# Nanobody design against Aspergillus mitochondrial division protein 1

The site on Aspergillus mitochondrial division protein 1 posed a problem of mixed chemistry. Aromatic rings lay among serines, threonines and aspartates, so a binder had to cover hydrophobic surface without stranding polar groups away from water. All structures and effects described here came from computational prediction and evaluation of the interface, not from measurement.

Target sequence: MQTLEGHSGSVSSVAFSGNGQLLASSPDDSTIKLWDAATGALKHTLEGHSDLVYSGAVYSVAFLGDGQLLASGSGDKTVKLWDIATGTLKYTLEGHSGTVFSVTFSGDGQLLASGSDDNTIKLWNTITGALKHNISTDRVATNIEFSEHLPLLTTNIGSFDIRNYYESFSTSSEKVAEVSLSADRWVTIQGQRELWLPPNYCPSSSTVKNSTIAFGSTSGRVAIIAFSVM

Starting nanobody: QVQLVESGGGLVRPGGSLRLSCAASGSSVSLMNMGWYRQAPGKQRELVARIRRDGGIQYADSVKGRFTISRDNAKNAVYLQMNSLKPEDTAVYYCNAFKFGLGLEFYWGQGTQVTVSS

Numbering ran sequentially along each chain and followed no antibody scheme. Every change was made in the binder, and each trial was compared with the working design, the best one up to that point.

Trial 1. The changes were R52F/F98I/L102I. In CDR2, R52 had rested on target Y54 and hydrogen-bonded to its backbone. In CDR3, F98 had contacted target Y59 and F101, while L102 had no steady partner. Predicted affinity increased, and all three changes were kept. F52 lay against target D28, Y54 and A57, I98 retained target F101, and I102 grazed target L181 and S206. Elsewhere, binder R53 gained a salt bridge to target D28, and binder D54 and Q44 gained hydrogen bonds to target Y54 and the D118 backbone, respectively. Binder R50 lost its bonds to target T99 and D117. A better-seated CDR2 may have outweighed those losses, though no single change could be credited.

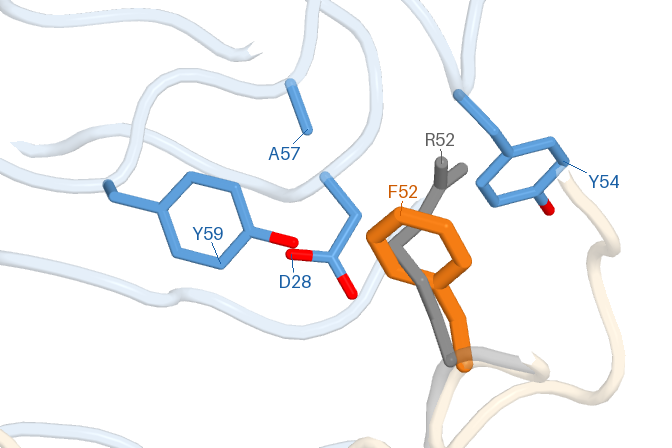
R52F beside target D28, Y54, A57 and Y59, with the old side chain gray, the new one orange and target residues blue. Dashes in these pictures mark polar contacts in a single prediction; the description keeps to bonds found in a majority of the models.

Trial 2. Next came R53F/D54V/G103L. Besides its salt bridge, R53 in CDR2 had hydrogen-bonded to target S12 and S204. D54 had bonded to target Y54, and G103 in CDR3 had brushed target N143. Predicted affinity fell sharply, and the changes were dropped. The variant could not be placed reliably, so its contacts were unknown. Phenylalanine and valine side chains cannot supply the original polar bonds, which offered a plausible explanation.

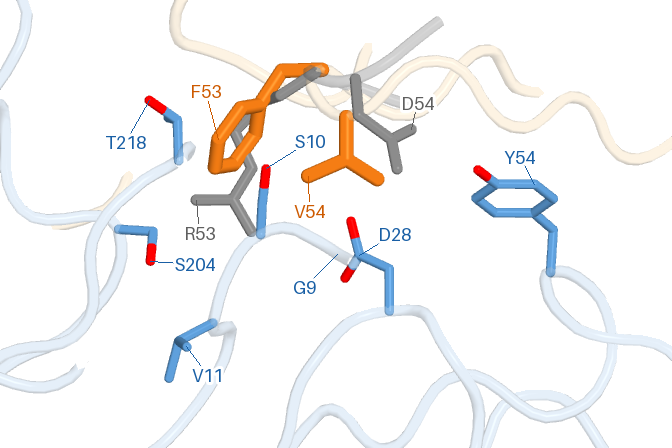
R53F/D54V with nearby target residues, including S10, D28, Y54 and S204.

Trial 3. G101I/F106M altered CDR3, where G101 had made a backbone-to-backbone hydrogen bond with target S206 and F106 had covered target F101, V140 and T142. This variant was predicted to bind more tightly and became the working design. I101 lightly touched target S204 and S205, and M106 stayed against target F101 and V140. Flexible methionine may have fitted that hydrophobic patch more comfortably, but the contacts did not clearly explain the gain.

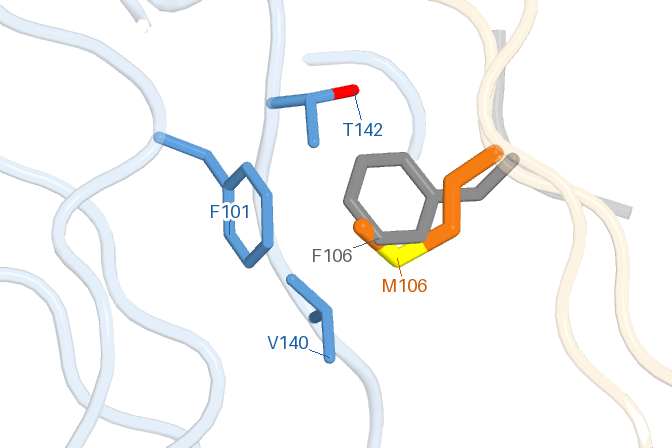
F106M with target F101, V140 and T142.

Trial 4. G56V/Q58I put branched hydrophobic residues into CDR2. G56 had been in marginal contact with target Y54, and Q58 had leaned on target S55. A large decrease in predicted affinity followed, and neither change was kept. No dependable binding geometry emerged. Valine may have strained a turn suited to glycine, or isoleucine may have been a poor neighbor for the serine hydroxyl.

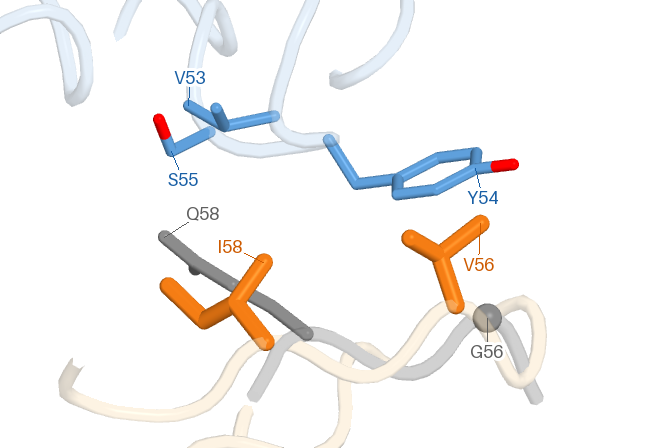
G56V/Q58I with target V53, Y54 and S55.

Trial 5. This trial combined F52W/R53A/I102N. F52 had contacted target D28, Y54 and A57, R53 had bonded to target S12, D28 and S204, and I102 had skimmed target L181 and S206. The variant was predicted to bind much more weakly and was set aside. Its position on the target was uncertain. Alanine could not replace the arginine's bonds and tryptophan may have been too bulky, but these possibilities could not be separated.

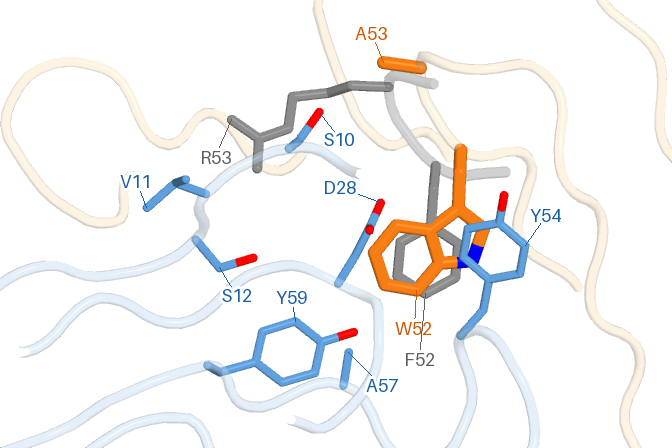
F52W/R53A among target residues including S12, D28, Y54 and A57.

Trial 6. R53D/I98L reversed the charge that had paired with target D28 and reshaped the side chain lying on target F101. Predicted affinity fell steeply, leaving the working design in place. D53 hydrogen-bonded to target S10 but brought its negative charge close to target D28, while L98 preserved the contact with target F101. Exchanging a salt bridge for repulsion seemed the likelier cause.

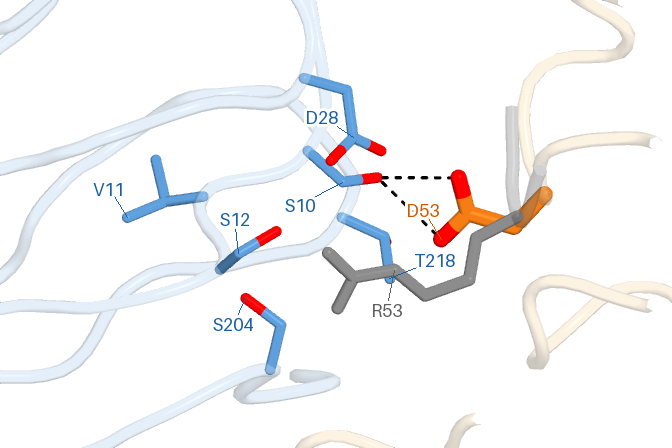
R53D with target S10, S12, D28 and S204.

Trial 7. The changes were R53N/Q58V/F100N. R53 had bonded to target S12, D28 and S204, Q58 had touched target S55, and F100 in CDR3 had sat against target S12, Y59 and S204. Predicted affinity decreased greatly, and the set was discarded. The modelled complex was too uncertain to assign contacts. Removing both a positive charge and an aromatic ring probably weakened the hold around target S12.

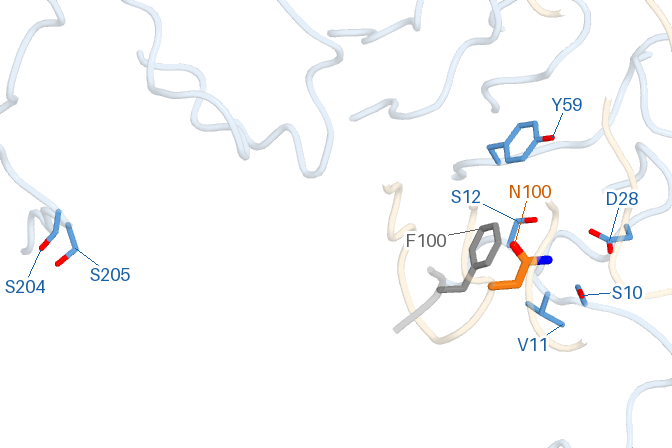
F100N near target S12, Y59, S204 and S205.

Trial 8. In N33I/Q58S, the CDR1 asparagine had only grazed target D28 and Y59, and the glutamine had rested on target S55. Predicted affinity rose, and both changes entered the working design. I33 remained a marginal contact, whereas S58 lay against target Y54 and hydrogen-bonded to target S55. Binder R50 also recovered its hydrogen bond to target T99. A small hydroxyl-bearing residue appeared to suit this helical part of the target, although I33 may also have contributed.

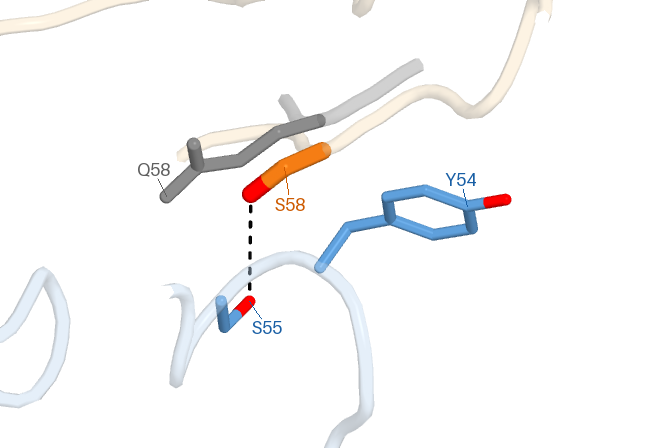
Q58S with target Y54 and S55.

Trial 9. S28D/L31F changed two CDR1 residues that had made no consistent contact with the target. Predicted affinity was essentially unchanged, so the pair was not adopted. Binder D28 still had no steady partner, while F31 reached target C202. That added contact at the edge of the site apparently offered little.

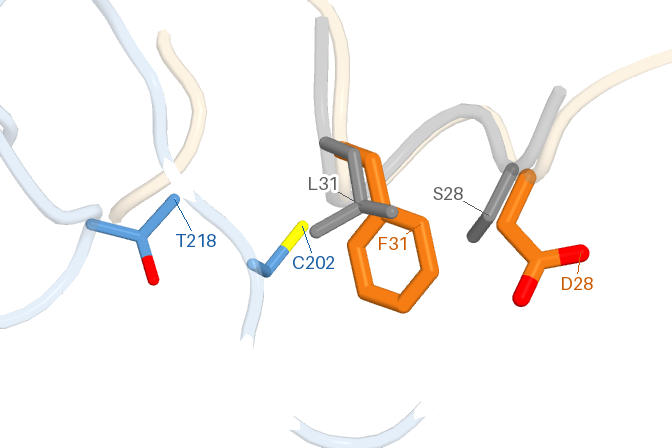
S28D/L31F with target C202 and T218.

Trial 10. R53D/I57T lay within CDR2. In the working design, R53 had rested on target S10, hydrogen-bonded to target S12 and paired with target D28, while I57 had just reached target Y54. The variant was predicted to bind far more weakly and was rejected. T57 kept the faint contact, and D53 again bonded to target S10 while sitting near target D28. The resemblance to trial 6, with a different accompanying change, pointed to the charge reversal.

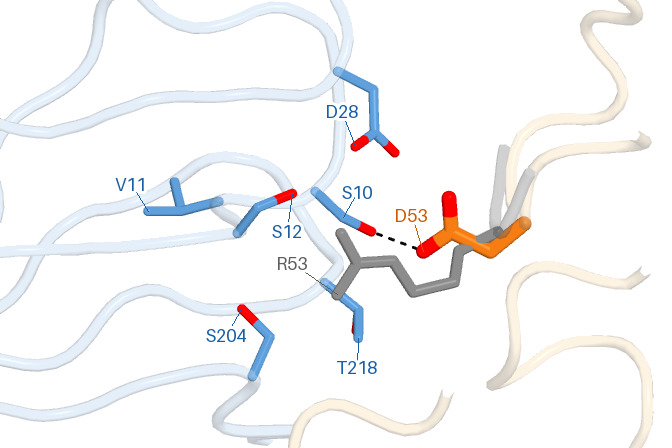
R53D beside target S10, V11, S12 and D28.

Trial 11. L31F/D54N/F100R spanned all three CDRs. L31 had lacked a steady partner, D54 had touched and hydrogen-bonded to target Y54, and F100 had contacted target S12, Y59 and S204. Predicted affinity decreased, and the working design stood. F31 met target C202, and N54 kept the aspartate's contacts. R100 bonded to the backbone of target S12 and Y59 and lay along target S12, S13 and S205. Loss of the charge at binder position 54 or the ring at 100 may have mattered, but the contacts gave no clear cause.

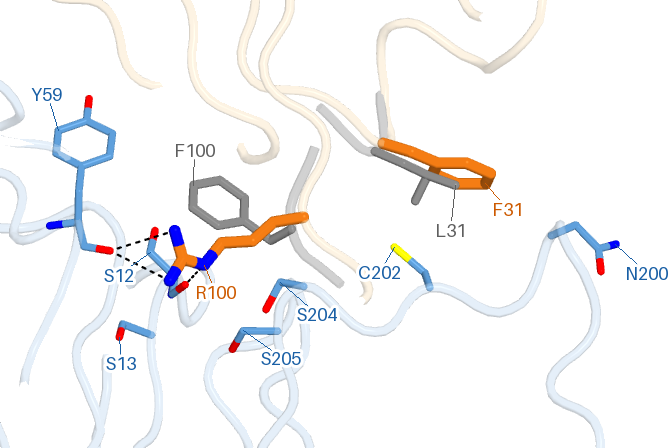
L31F/F100R with target residues including S12, S13, Y59 and C202.

Trial 12. I98L/F100R replaced the CDR3 isoleucine on target F101 and the ring beside target S12, Y59 and S204. Predicted affinity held about level, and neither change was carried forward. L98 remained on target F101, while R100 touched target S12 and repeated its backbone hydrogen bonds. Those bonds may have roughly repaid the lost aromatic packing. The apparent tolerance of L98 further implicated R53D in trial 6.

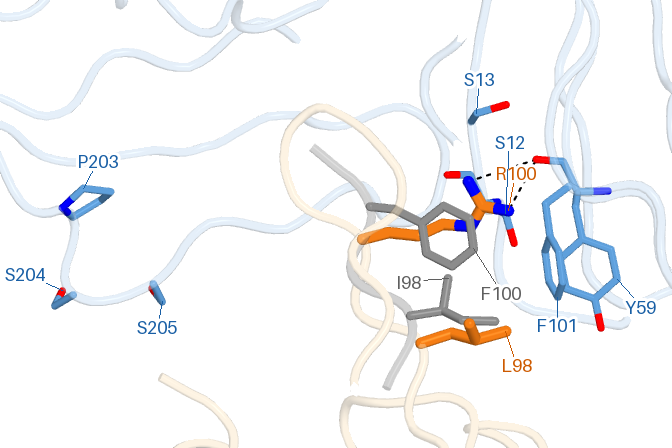
I98L/F100R with target S12, Y59, F101 and S204.

Trial 13. The set L31F/F100R/G103R followed. L31 had made no lasting contact, F100 had lain against target S12, Y59 and S204, and G103 had brushed target N143. There was little difference in predicted affinity, and the working design was retained. F31 found no steady partner, and R100 made the same backbone bonds. R103 contacted target N143 and formed a salt bridge with target E145, while binder R53 lost its contact with target S10. The comparison with trial 11 cast suspicion on D54N there, unless R103 had offset a loss here.

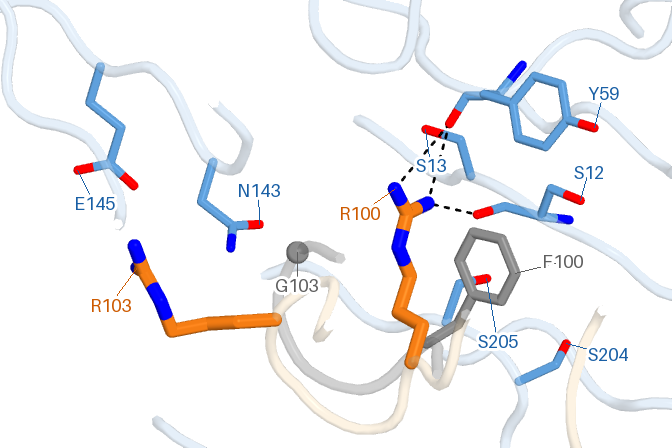
F100R/G103R with target S12, Y59, N143 and E145.

Trial 14. I57T/G103R changed residues that had lightly touched target Y54 and N143, respectively. The variant was predicted to bind about as tightly as the working design and was not kept. T57 still grazed target Y54, and R103 settled against target N143 without the salt bridge. Both positions seemed permissive, which made I57T an unlikely source of the loss in trial 10.

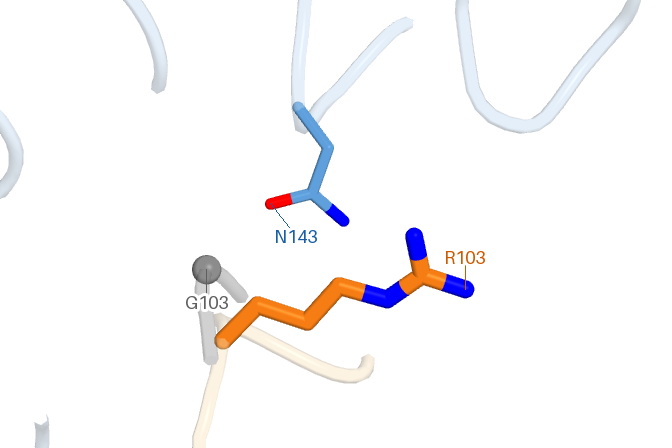
G103R with target N143.

Trial 15. The changes were R53N/I57M/I101Y. R53 had engaged target S10, S12 and D28. I57 had skimmed target Y54, as I101 had target A183, S204 and S205. Predicted affinity fell by a wide margin, and the changes were dropped. N53 touched and hydrogen-bonded to target S10 only, and M57 stayed peripheral. Y101 lay against target A183 and P203 and bonded to the backbone of target A183 and S204. These additions probably could not make up for the missing arginine, though a cost from the tyrosine itself was not excluded.

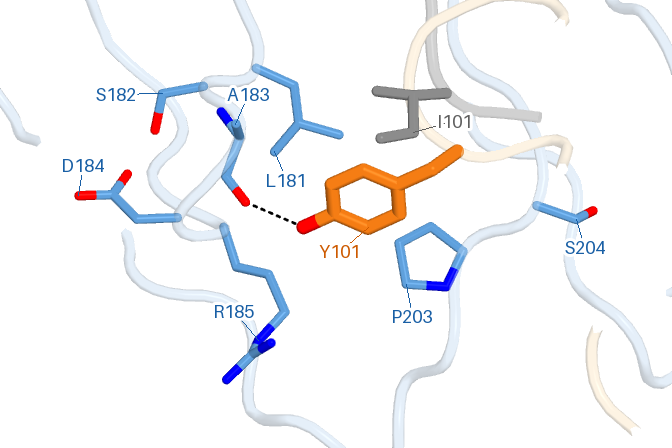
I101Y among target residues including L181, A183, P203 and S204.

Trial 17 and trial 16 aside

Trial 16. F100R/G103R placed arginines where F100 had contacted target S12, Y59 and S204 and G103 had grazed target N143. Predicted affinity barely moved, and the pair was not adopted. R100 again bonded to the backbone of target S12 and Y59, R103 leaned on target N143, and binder R53 lost its contact with target S10. As in trial 13, the arginines seemed to exchange one set of interactions for another of similar worth.

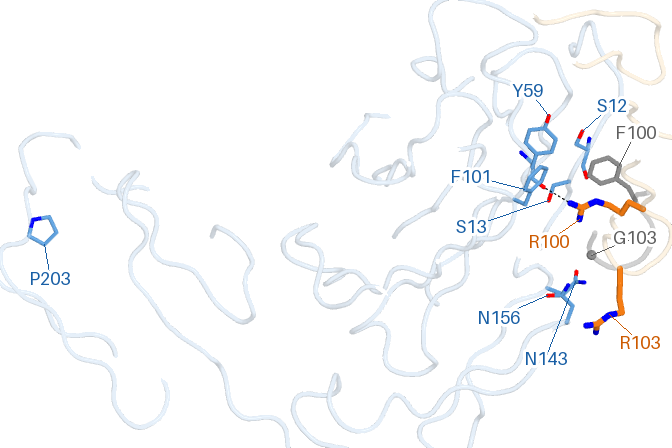
F100R/G103R near target S12, Y59, F101 and N143.

Trial 17. R53P/S58E replaced the arginine that had engaged target S10, S12 and D28 and the serine that had contacted target Y54 and S55. Predicted affinity decreased sharply, and both changes were discarded. P53 scarcely reached target S10, E58 touched target S55 without a hydrogen bond, and binder R50 lost its bond to target T99. The lost polar interactions were the likely cause, perhaps compounded by proline restricting the loop.

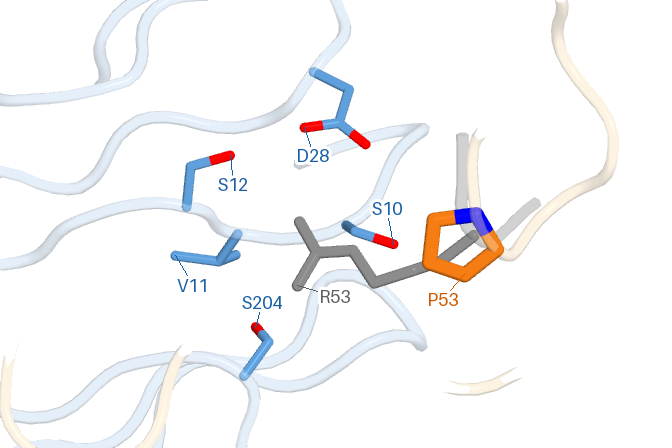
R53P with target S10, S12, D28 and S204.

The best design was the one from trial 8, carrying N33I/R52F/Q58S/F98I/G101I/L102I/F106M. It was predicted to bind far more tightly than the starting nanobody, with moderate confidence in its modelled interface.

Final nanobody: QVQLVESGGGLVRPGGSLRLSCAASGSSVSLMIMGWYRQAPGKQRELVARIFRDGGISYADSVKGRFTISRDNAKNAVYLQMNSLKPEDTAVYYCNAIKFIIGLEMYWGQGTQVTVSS

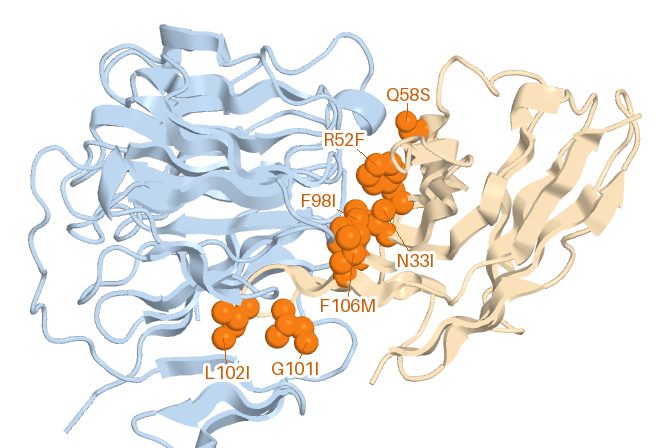
The whole final complex, with the target pale blue, the binder pale orange and side chains that differ from the start as orange spheres.

The predictions most consistently favored arginine at binder position 53, where it could reach target S12 and pair with target D28. Every variant lacking it fared far worse, although it was never changed alone. Around it, the favored CDR2 had phenylalanine at 52, aspartate at 54 and serine at 58, together engaging the target helix at Y54 and S55. Binder Y37 and R50 supplied polar bonds in the region of target D117 and T99 but were never varied.

In CDR3, the predictions favored aliphatic side chains, with I98, L104 and M106 around target F101 and I102 on target L181. Binder position 100 accepted phenylalanine or, in most combinations, arginine, while extra contacts from positions 31 and 103 brought no evident gain. The main thing to avoid was replacing R53, whether with an acidic or a neutral residue. On less direct evidence, the predictions also argued against removing the charge at 54 or putting branched hydrophobic residues at 56 and 58.